# A nanobody on the helical surface of a NADAR domain

The surface this nanobody covers is largely helical and belongs to a NADAR domain-containing protein from Cyanobacteriota. It presents a tryptophan, leucines and isoleucines among glutamines and charged side chains. The structures described here are modeled, so every effect on binding should be read as a prediction, not a measurement.

Target sequence: MAIYFYKADQPYGCFSNFSPHPVTIDGKQWPTVEHYYQAHKLLGTPDQPLMEMIRQVATPEEAAAIGRDRARTIRADWKTAKRSVMWRGVLTKFLTHLDLQQTLLKTGEEWLIEDSPRDYYWGCGKDGSGQNELGKMLMQVRTQIRNEISQTQRDRID

Starting nanobody: EVQLLESGGGLVQPGGSLRLSCAASGFEIDFFEMSWVRQAPGKGPEWVSGIDGFGDSTYYARSVKGRFTISRDNSKNTLYLQMNSLRAEDTAVYYCARKGLPLPPLGLRGGRLYRGQGTLVTVSS

Predicted complex (target, then binder):
């Protein structure tokens, strides 16, 4: 059985990077994971000053528009760094928001699939052949939270 | 489940070399700080070396710096410790380790340590 998610306002939309769940990373609060992700494309580049503008816009759609603008200089290592950036944002989100932790844990052992018609790396793409890397990260976060709970319970039974 | 399986230990003469491996499962090692810890007979655990998550910065205890090299192969999900110029005082069980999640889930305490069963290194003539 699989859970498909995509739009932030639909069932399991809280798994979307667009969901309005702030994260605090390196002492700065980001309104959504999408704000964080788009800003960190610009780290170490001439466009680094725009990271604050991205953090300040009200919506993840605005953040994505700024970060995807063709005029931006994207960090040279982005192809490899994007996985680490996304992981940090997603992990922080689910460790910060207890209601999201509970929702994620209630998915049991279901496959989690980002049903993005255009994104073949983070999502499954139009034909389902995408790598679903965001879904895989969510499933790993689910597993790691369970491992911590199980280890803590074993420690306390003693 | 997080599992860490150390291997590569054995008996070696002073001045020799060994390479330890730690096969990780249940997580991707490139996202986590990883370390090696050793415990000599009759002594407490001693941190030996670490490598950052989200980067390649490496750290070493003074007693091993210049002789030991920590590394990882993310494609094999495996951590390594290259040990050169081995000495009798390096005799210990060596463990690879990962810290728990940086924030406690469901209000539980964080800071747990995951480690394997260890691999014995004996440096003797």
């Amino acid at each position: 059985m699989a859970i498909y998610f995509y739009k932030a306002d639909q069932p399991y939309g809280c798994f979307s990077n667009f969901s309005p769940h702030p994260v605090t990373i390196d002492g700065k609060q980001w309104p959504t994971v999408e704000h964080y992700y788009q800003a960190h494309k610009l780290l170490g580049t001439p466009d680094q000053p725009l990271m604050e503008m991205i953090r300040q816009v009200a919506t993840p759609e605005e953040a994505a528009a700024i970060g995807r603008d063709r005029a931006r200089t994207i960090r040279a290592d982005w192809k490899t760094a994007k996985r680490s950036v996304m992981w940090r944002g997603v992990l922080t989100k689910f460790l910060t928001h207890l209601d999201l932790q509970q929702t994620l844990l209630k998915t049991g052992e279901e496959w989690l699939i980002e049903d993005s018609p255009r994104d073949y790396y983070w999502g499954c793409g139009k034909d389902g052949s995408g790598q679903n890397e965001l879904g895989k990260m969510l499933m790993q976060v689910r597993t790691q939270i369970r491992n911590e709970i199980s280890q803590t319970q074993r420690d306390r039974i003693d | 489940e997080v599992q860490l399986l150390e291997s590569g230990g054995g008996l070696v003469q002073p001045g020799g070399s060994l390479r330890l491996s730690c096969a990780a499962s249940g997580f991707e090692i490139d996202f986590f700080e990883m370390s090696w810890v050793r415990q000599a007979p009759g002594k407490g655990p001693e941190w030996v070396s670490g490598i950052d998550g989200f980067g390649d910065s490496t750290y070493y205890a003074r007693s091993v710096k210049g002789r030991f090299t920590i590394s990882r192969d993310n494609s094999k999900n495996t951590l390594y410790l290259q040990m050169n110029s081995l000495r009798a005082e390096d005799t210990a069980v060596y463990y690879c380790a990962r810290k728990g999640l940086p924030l406690p889930p469901l209000g539980l305490r964080g800071g747990r340590l995951y480690r394997g069963q260890g691999t014995l290194v004996t440096v003797s003539s």

Residues are numbered sequentially along each chain, without an antibody numbering scheme. At the outset, the binder's CDR1 and CDR2 loops lie around target R83, S84 and W87, while CDR3 reaches across target L91 and L95 and along the stretch from Q144 to D155. Each variant is made from the baseline, the best design so far, and compared with it.

## CDR3 and the aromatic residues of CDR1

The expected effect of L101→P is that binding gets weaker. Binder L101 nestles among target L91, L95, Q144, I145 and E148, and its backbone hydrogen-bonds to E148. Proline has no backbone NH to donate and restricts the loop's shape, either of which could matter, but the variant yields no reliable bound structure. Leucine stays.

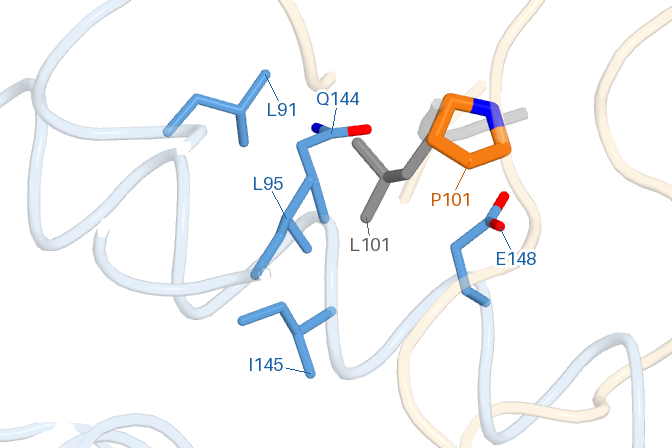
L101→P overlaid on the baseline pose, with the old side chain gray, the new one orange, and target L91, L95, Q144, I145 and E148 blue. Each close-up shows one of several predicted models, with close polar atoms joined by dashes; only those that persist from model to model count as bonds in the text.

The short version for F31→D with L106→W: worse predicted binding. Binder F31 rests against target R83, S84 and W87, while binder L106 touches target I149. Aspartate removes an aromatic face and tryptophan demands more room. The variant cannot be placed with confidence, and either mutation could be responsible.

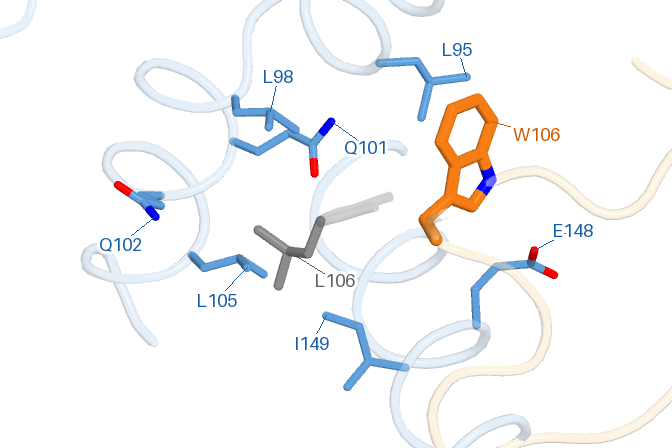
L106→W overlaid on the baseline pose, near target L98, Q101, E148 and I149.

For binding to the target, F31→Y is predicted to be beneficial. The ring keeps its contact with target W87 but exchanges R83 and S84 for M137 and Q140. Binder E1, V2 and G26 also engage target N147, although binder E28 loses its salt bridge to target R83. Tyrosine plausibly suits this partly polar patch by adding a polar tip while preserving aromatic packing. This variant becomes the baseline.

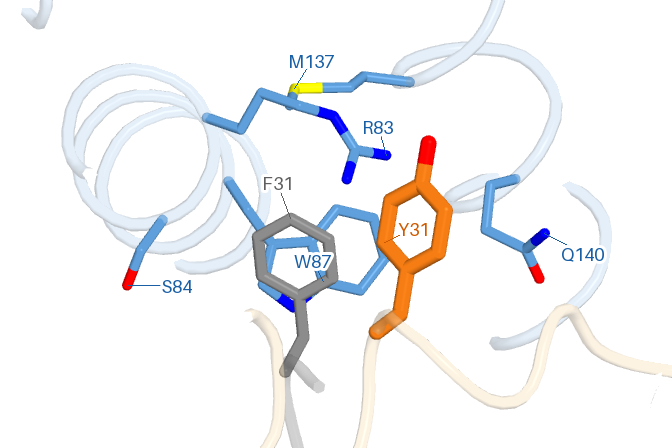
F31→Y with target R83, S84, W87, M137 and Q140.

## CDR2 and the nonpolar stretch of CDR3

Set against the baseline, the variant carrying F54→R, L103→Q and L108→K is predicted to bind far worse. Binder F54 lies against target R83, S84 and W87, binder L103 against target L95, and binder L108 against target I149 and T152. No dependable pose emerges once all three become polar or charged. Lost hydrophobic packing is a reasonable explanation, though it cannot be assigned to one site.

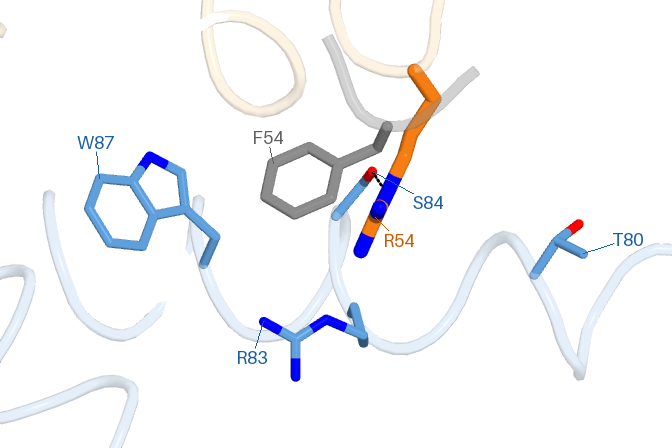
F54→R with target T80, R83, S84 and W87.

With F54→Y and P105→Y in place, modeled binding is stronger than for the baseline. Where binder P105 touched target I145 and E148, the tyrosine reaches target L98 and Q101 and hydrogen-bonds to the latter. Binder residue 54 meanwhile leaves target R83, S84 and W87 for V85, and the salt bridge from binder E28 returns. The longer reach at 105 may explain the gain, but neither mutation is isolated. Both are carried forward.

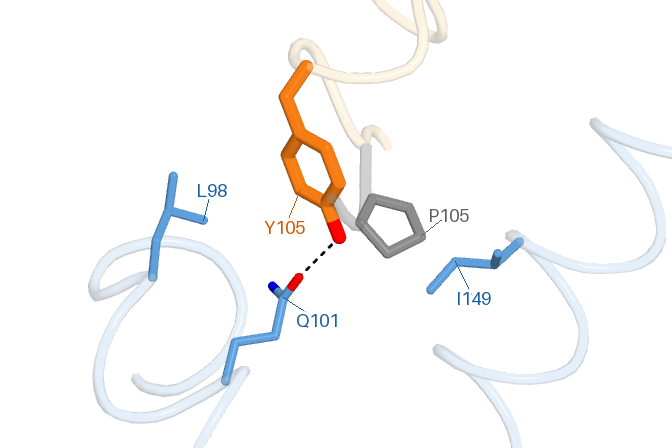
P105→Y, with the old binder overlaid on the new pose, beside target L98, Q101 and I149.

Predicted affinity falls sharply following L103→F. In the current baseline, binder L103 sits against target I145 and E148, whereas the variant has no well-defined pose. Both side chains are hydrophobic, which suggests that size or shape matters here: a broad, rigid ring may not fit where a branched chain does.

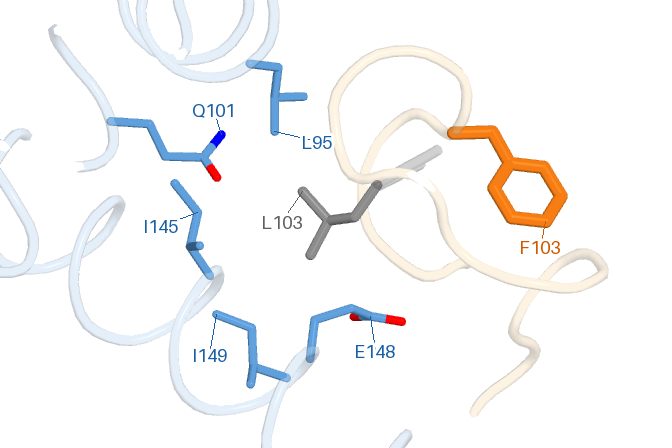
L103→F overlaid on the baseline pose, near target L95, I145, E148 and I149.

Together, E28→Q, L101→F and Y105→W are expected to strengthen binding. Binder Q28 gives up the salt bridge to target R83 and only grazes Q140. Binder F101 occupies much the same site as the leucine, adding target V141 and losing the packing against E148 while retaining the backbone hydrogen bond. Binder W105 preserves the contact with target L98 and the hydrogen bond to Q101, and also meets I149, as befits a large ring system with a hydrogen-bond donor. All three enter the baseline, their separate contributions unknown.

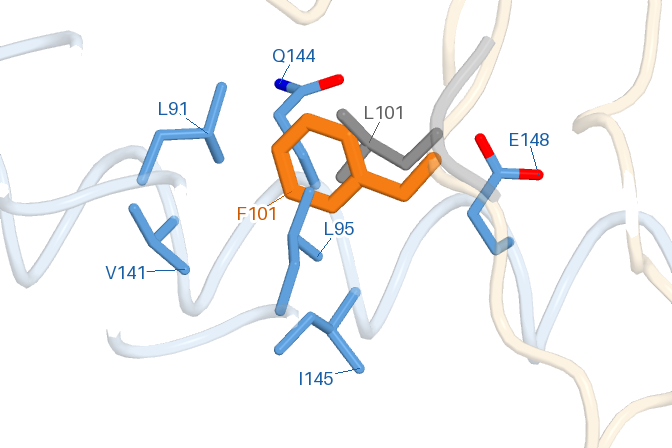
L101→F among target L91, L95, V141, Q144, I145 and E148.

## Around target W87

In brief, Y54→D is predicted to worsen binding. Binder Y54 now leans on target W87 and R88, with a backbone hydrogen bond to S84. Aspartate merely brushes S84. Although target arginines lie nearby, a short acidic side chain apparently cannot make up for the packing of a ring.

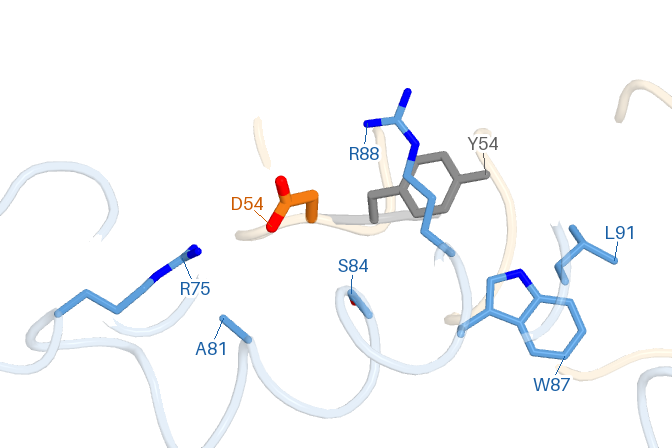
Y54→D near target S84, W87 and R88.

F32→W is predicted to be strongly detrimental to binding. Binder F32 contacts target W87 and Q144, and tryptophan keeps both while adding L91, so the local contacts do not explain the result. Elsewhere, backbone hydrogen bonds disappear between binder G26 and target Q144 and between binder Y54 and target S84. The larger ring may unsettle its neighbors.

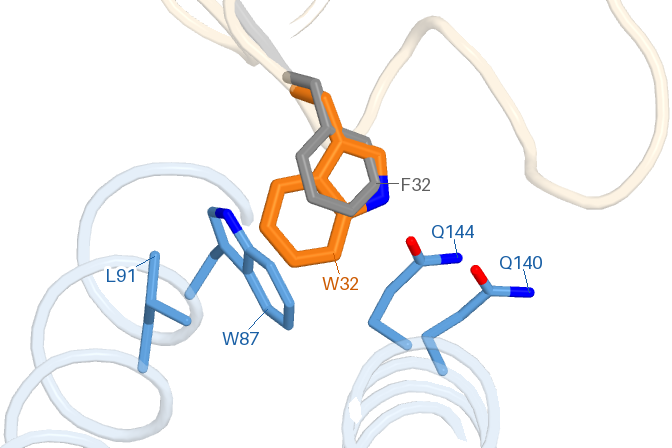
F32→W with target W87, L91, Q140 and Q144.

## CDR1 and the return strand of CDR3

Compared with the baseline, the variant with Q28→I, W105→L and R112→V has far worse computed binding. Binder Q28 hardly meets the target, but binder W105 spans target L98, Q101 and I149. Binder R112 forms salt bridges with target E148 and D155, hydrogen-bonds to T152 and lies along Q151. Leucine and valine cannot supply such polar side-chain interactions, a plausible cost, although there is no trustworthy pose to confirm it.

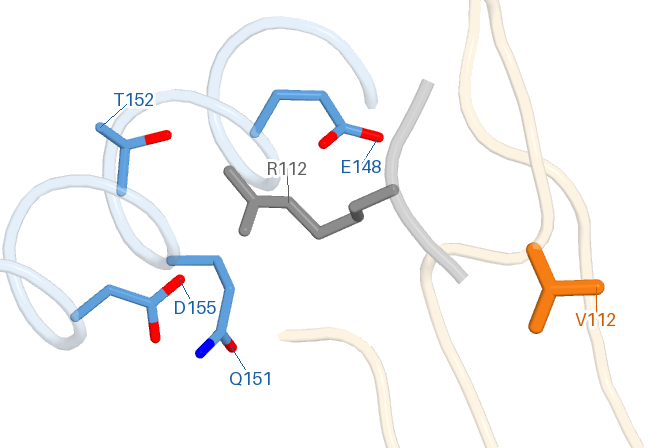
R112→V overlaid on the baseline pose, beside target E148, Q151, T152 and D155.

With D30→Y and L106→H in place, binding is expected to be much weaker. The salt bridge from binder D30 to target R83 gives way to a glancing touch. Binder L106 had covered target E148, I149 and T152, whereas histidine finds no lasting partner, and the nanobody shifts on the surface. Either the lost charge pair or the lost packing could account for the decline.

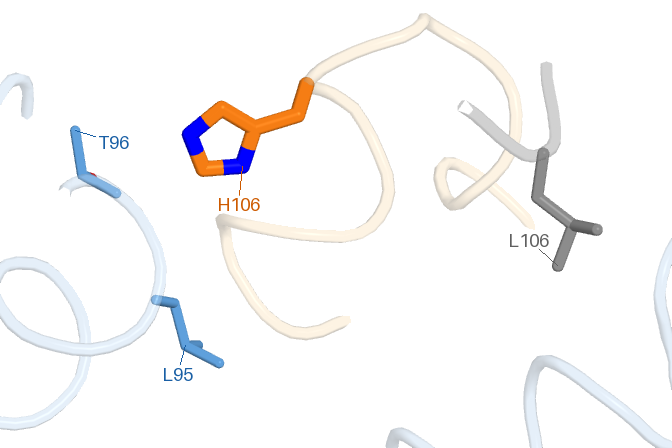
L106→H, with the old binder overlaid on the new pose, near target L95 and T96.

Following L106→N alone, predicted affinity decreases steeply. Asparagine still touches target I149 but no longer E148 or T152, and binder Y54 loses its hold on target S84 and W87. This single mutation suggests that leucine's nonpolar bulk helps seat CDR3, with consequences across the interface.

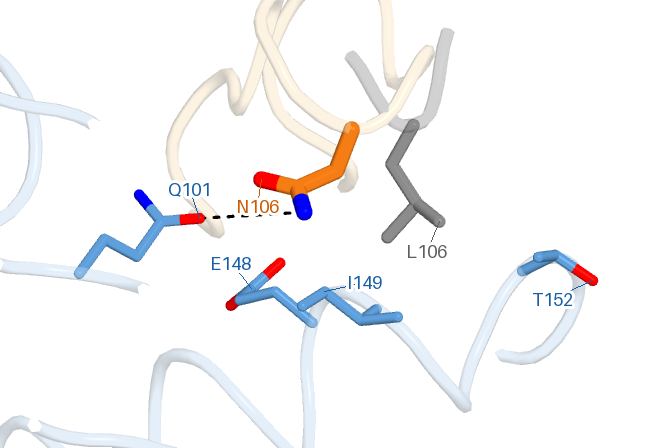
L106→N with target Q101, E148, I149 and T152.

Y31→R with R112→S is predicted to weaken binding greatly. Binder Y31 is lodged among target R83, W87, M137 and Q140, so arginine there would remove a ring and bring a positive charge near R83. Serine at binder position 112 cannot keep the salt bridges to target E148 and D155. Both explanations remain inferences, since the variant's placement is uncertain.

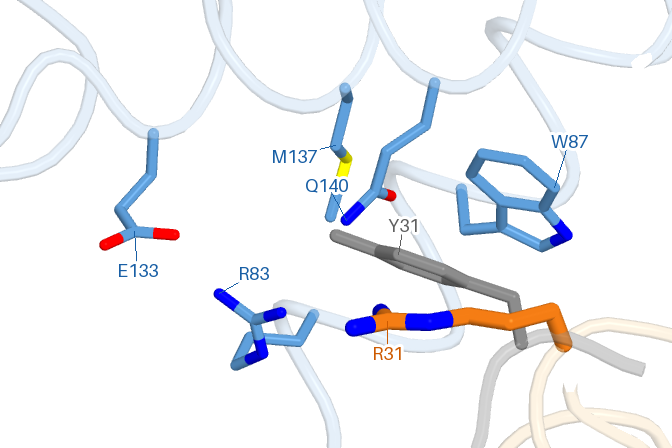
Y31→R with target R83, W87, E133, M137 and Q140.

## The neighbors of target E148, and CDR2

The short version for G100→Y with L103→N: far worse predicted binding. Binder G100 only skims target E148, while binder L103 fits against target I145 and E148. Tyrosine may crowd the loop or disfavor a backbone shape open to glycine, and asparagine removes nonpolar surface. No convincing complex is available to separate these effects.

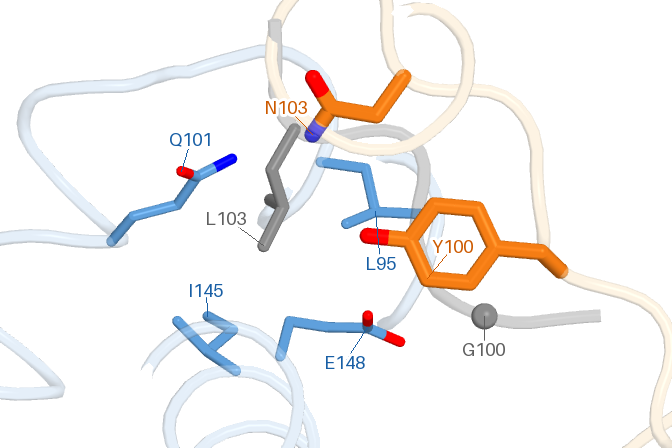
L103→N and G100→Y overlaid on the baseline pose, near target L95, Q101, I145 and E148.

For modeled binding, Y54→E with L103→Q is highly detrimental. The binder loses the ring that met target W87 and R88, along with the leucine that met target I145 and E148, and its position is left unresolved. The result agrees with the earlier variants that put charge at 54 or an amide at 103, without isolating either mutation.

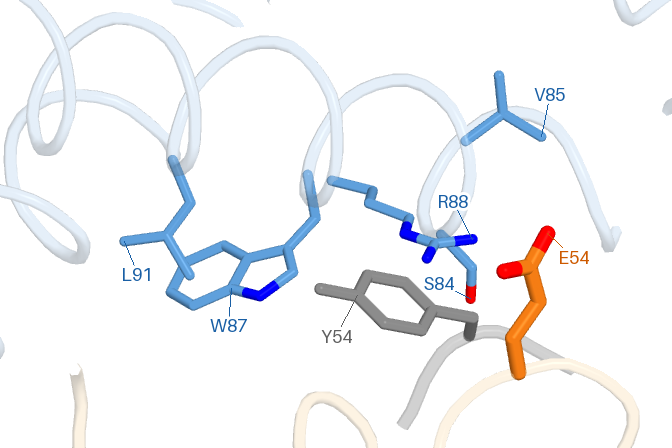
Y54→E with target S84, V85, W87, R88 and L91.

Weighed against the baseline, the Y114→A variant is predicted to bind far worse. Binder Y114 hydrogen-bonds to target E148 and lies against both E148 and Q151. Alanine offers neither the hydroxyl nor the ring, and gives no reliable pose. The tyrosine probably helps secure this end of CDR3, though which of its two features matters more is unclear.

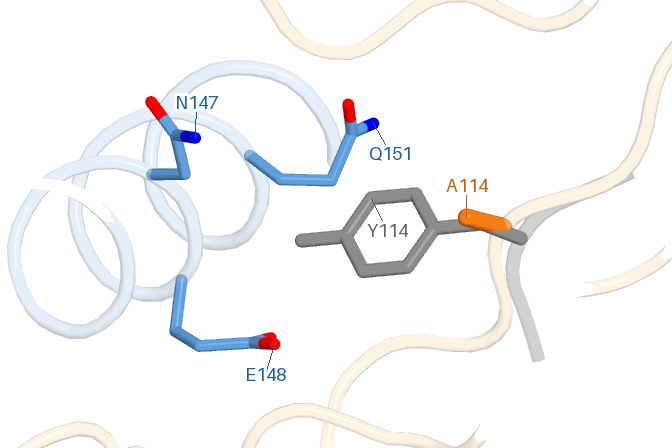
Y114→A overlaid on the baseline pose, beside target N147, E148 and Q151.

## The hydrophobic center and its margins

With Y54→F and F101→L in place, predicted binding is stronger than for the baseline. Both restore starting residues. Binder F54 settles against target R83, S84 and W87, giving up R88 and the backbone hydrogen bond to S84. Binder L101 releases target V141 and regains packing with E148, while binder E1 picks up a backbone hydrogen bond to target N147. These exchanges do not clearly explain the gain, but they show that a mutation kept as part of a favorable group need not be the best choice itself. The pair is carried forward.

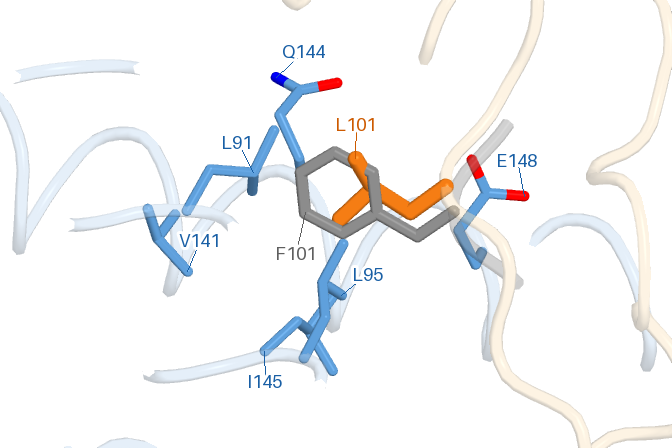
F101→L among target L91, L95, V141, Q144, I145 and E148.

Computed affinity drops greatly following G26→I with W105→I. The backbone of binder G26 hydrogen-bonds to target Q144 and N147, whereas isoleucine makes only marginal contact with N147 and Q151. Binder I105 keeps tryptophan's partners, target L98, Q101 and I149, now bonding to Q101 through the backbone, and adds Q102. However, the pose shifts and binder D30 loses its salt bridge to target R83. A branched side chain may obstruct the close approach that glycine allows, though the loss of tryptophan could also contribute.

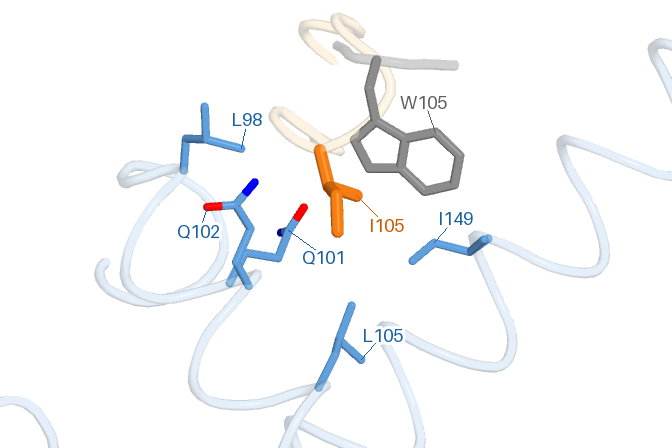
W105→I, with the old binder overlaid on the new pose, beside target L98, Q101, Q102, L105 and I149.

## The whole interface

The best design overall is the baseline reached with Y54→F and F101→L. It differs from the start by E28→Q, F31→Y and P105→W, has a confidently modeled interface, and is predicted to bind far better than the starting nanobody.

Final nanobody: EVQLLESGGGLVQPGGSLRLSCAASGFQIDYFEMSWVRQAPGKGPEWVSGIDGFGDSTYYARSVKGRFTISRDNSKNTLYLQMNSLRAEDTAVYYCARKGLPLPWLGLRGGRLYRGQGTLVTVSS

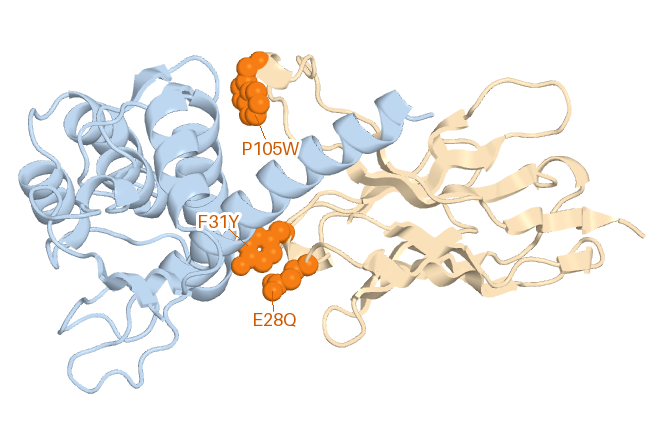
The final complex, with the target pale blue, the binder pale orange and the side chains that differ from the start as orange spheres.

Around target W87, the predictions favor aromatic binder residues: tyrosine at 31, the one gain traced to a single mutation, and phenylalanine at 32 and 54. Over target L91, L95, I145 and I149, they favor binder leucines at 101, 103 and 106. Binder position 105 appears to suit a ring that can both cover target L98 and hydrogen-bond to target Q101, although that evidence comes from combined mutations.

Polar contacts complete the favored arrangement. Binder Y114 and R112 engage target E148, with R112 also reaching target D155. Binder D30 pairs with target R83, and the backbone of binder G26 meets target Q144 and N147. Of these binder residues, only Y114 is tested alone.

In the binder, the predictions argue against proline at 101, charge at 31 or 54, polar replacements for the CDR3 leucines, and trimming the side chains at 112 or 114. They also discourage tryptophan at 32 and phenylalanine at 103, where this surface seems to want a nonpolar side chain of a particular size and shape.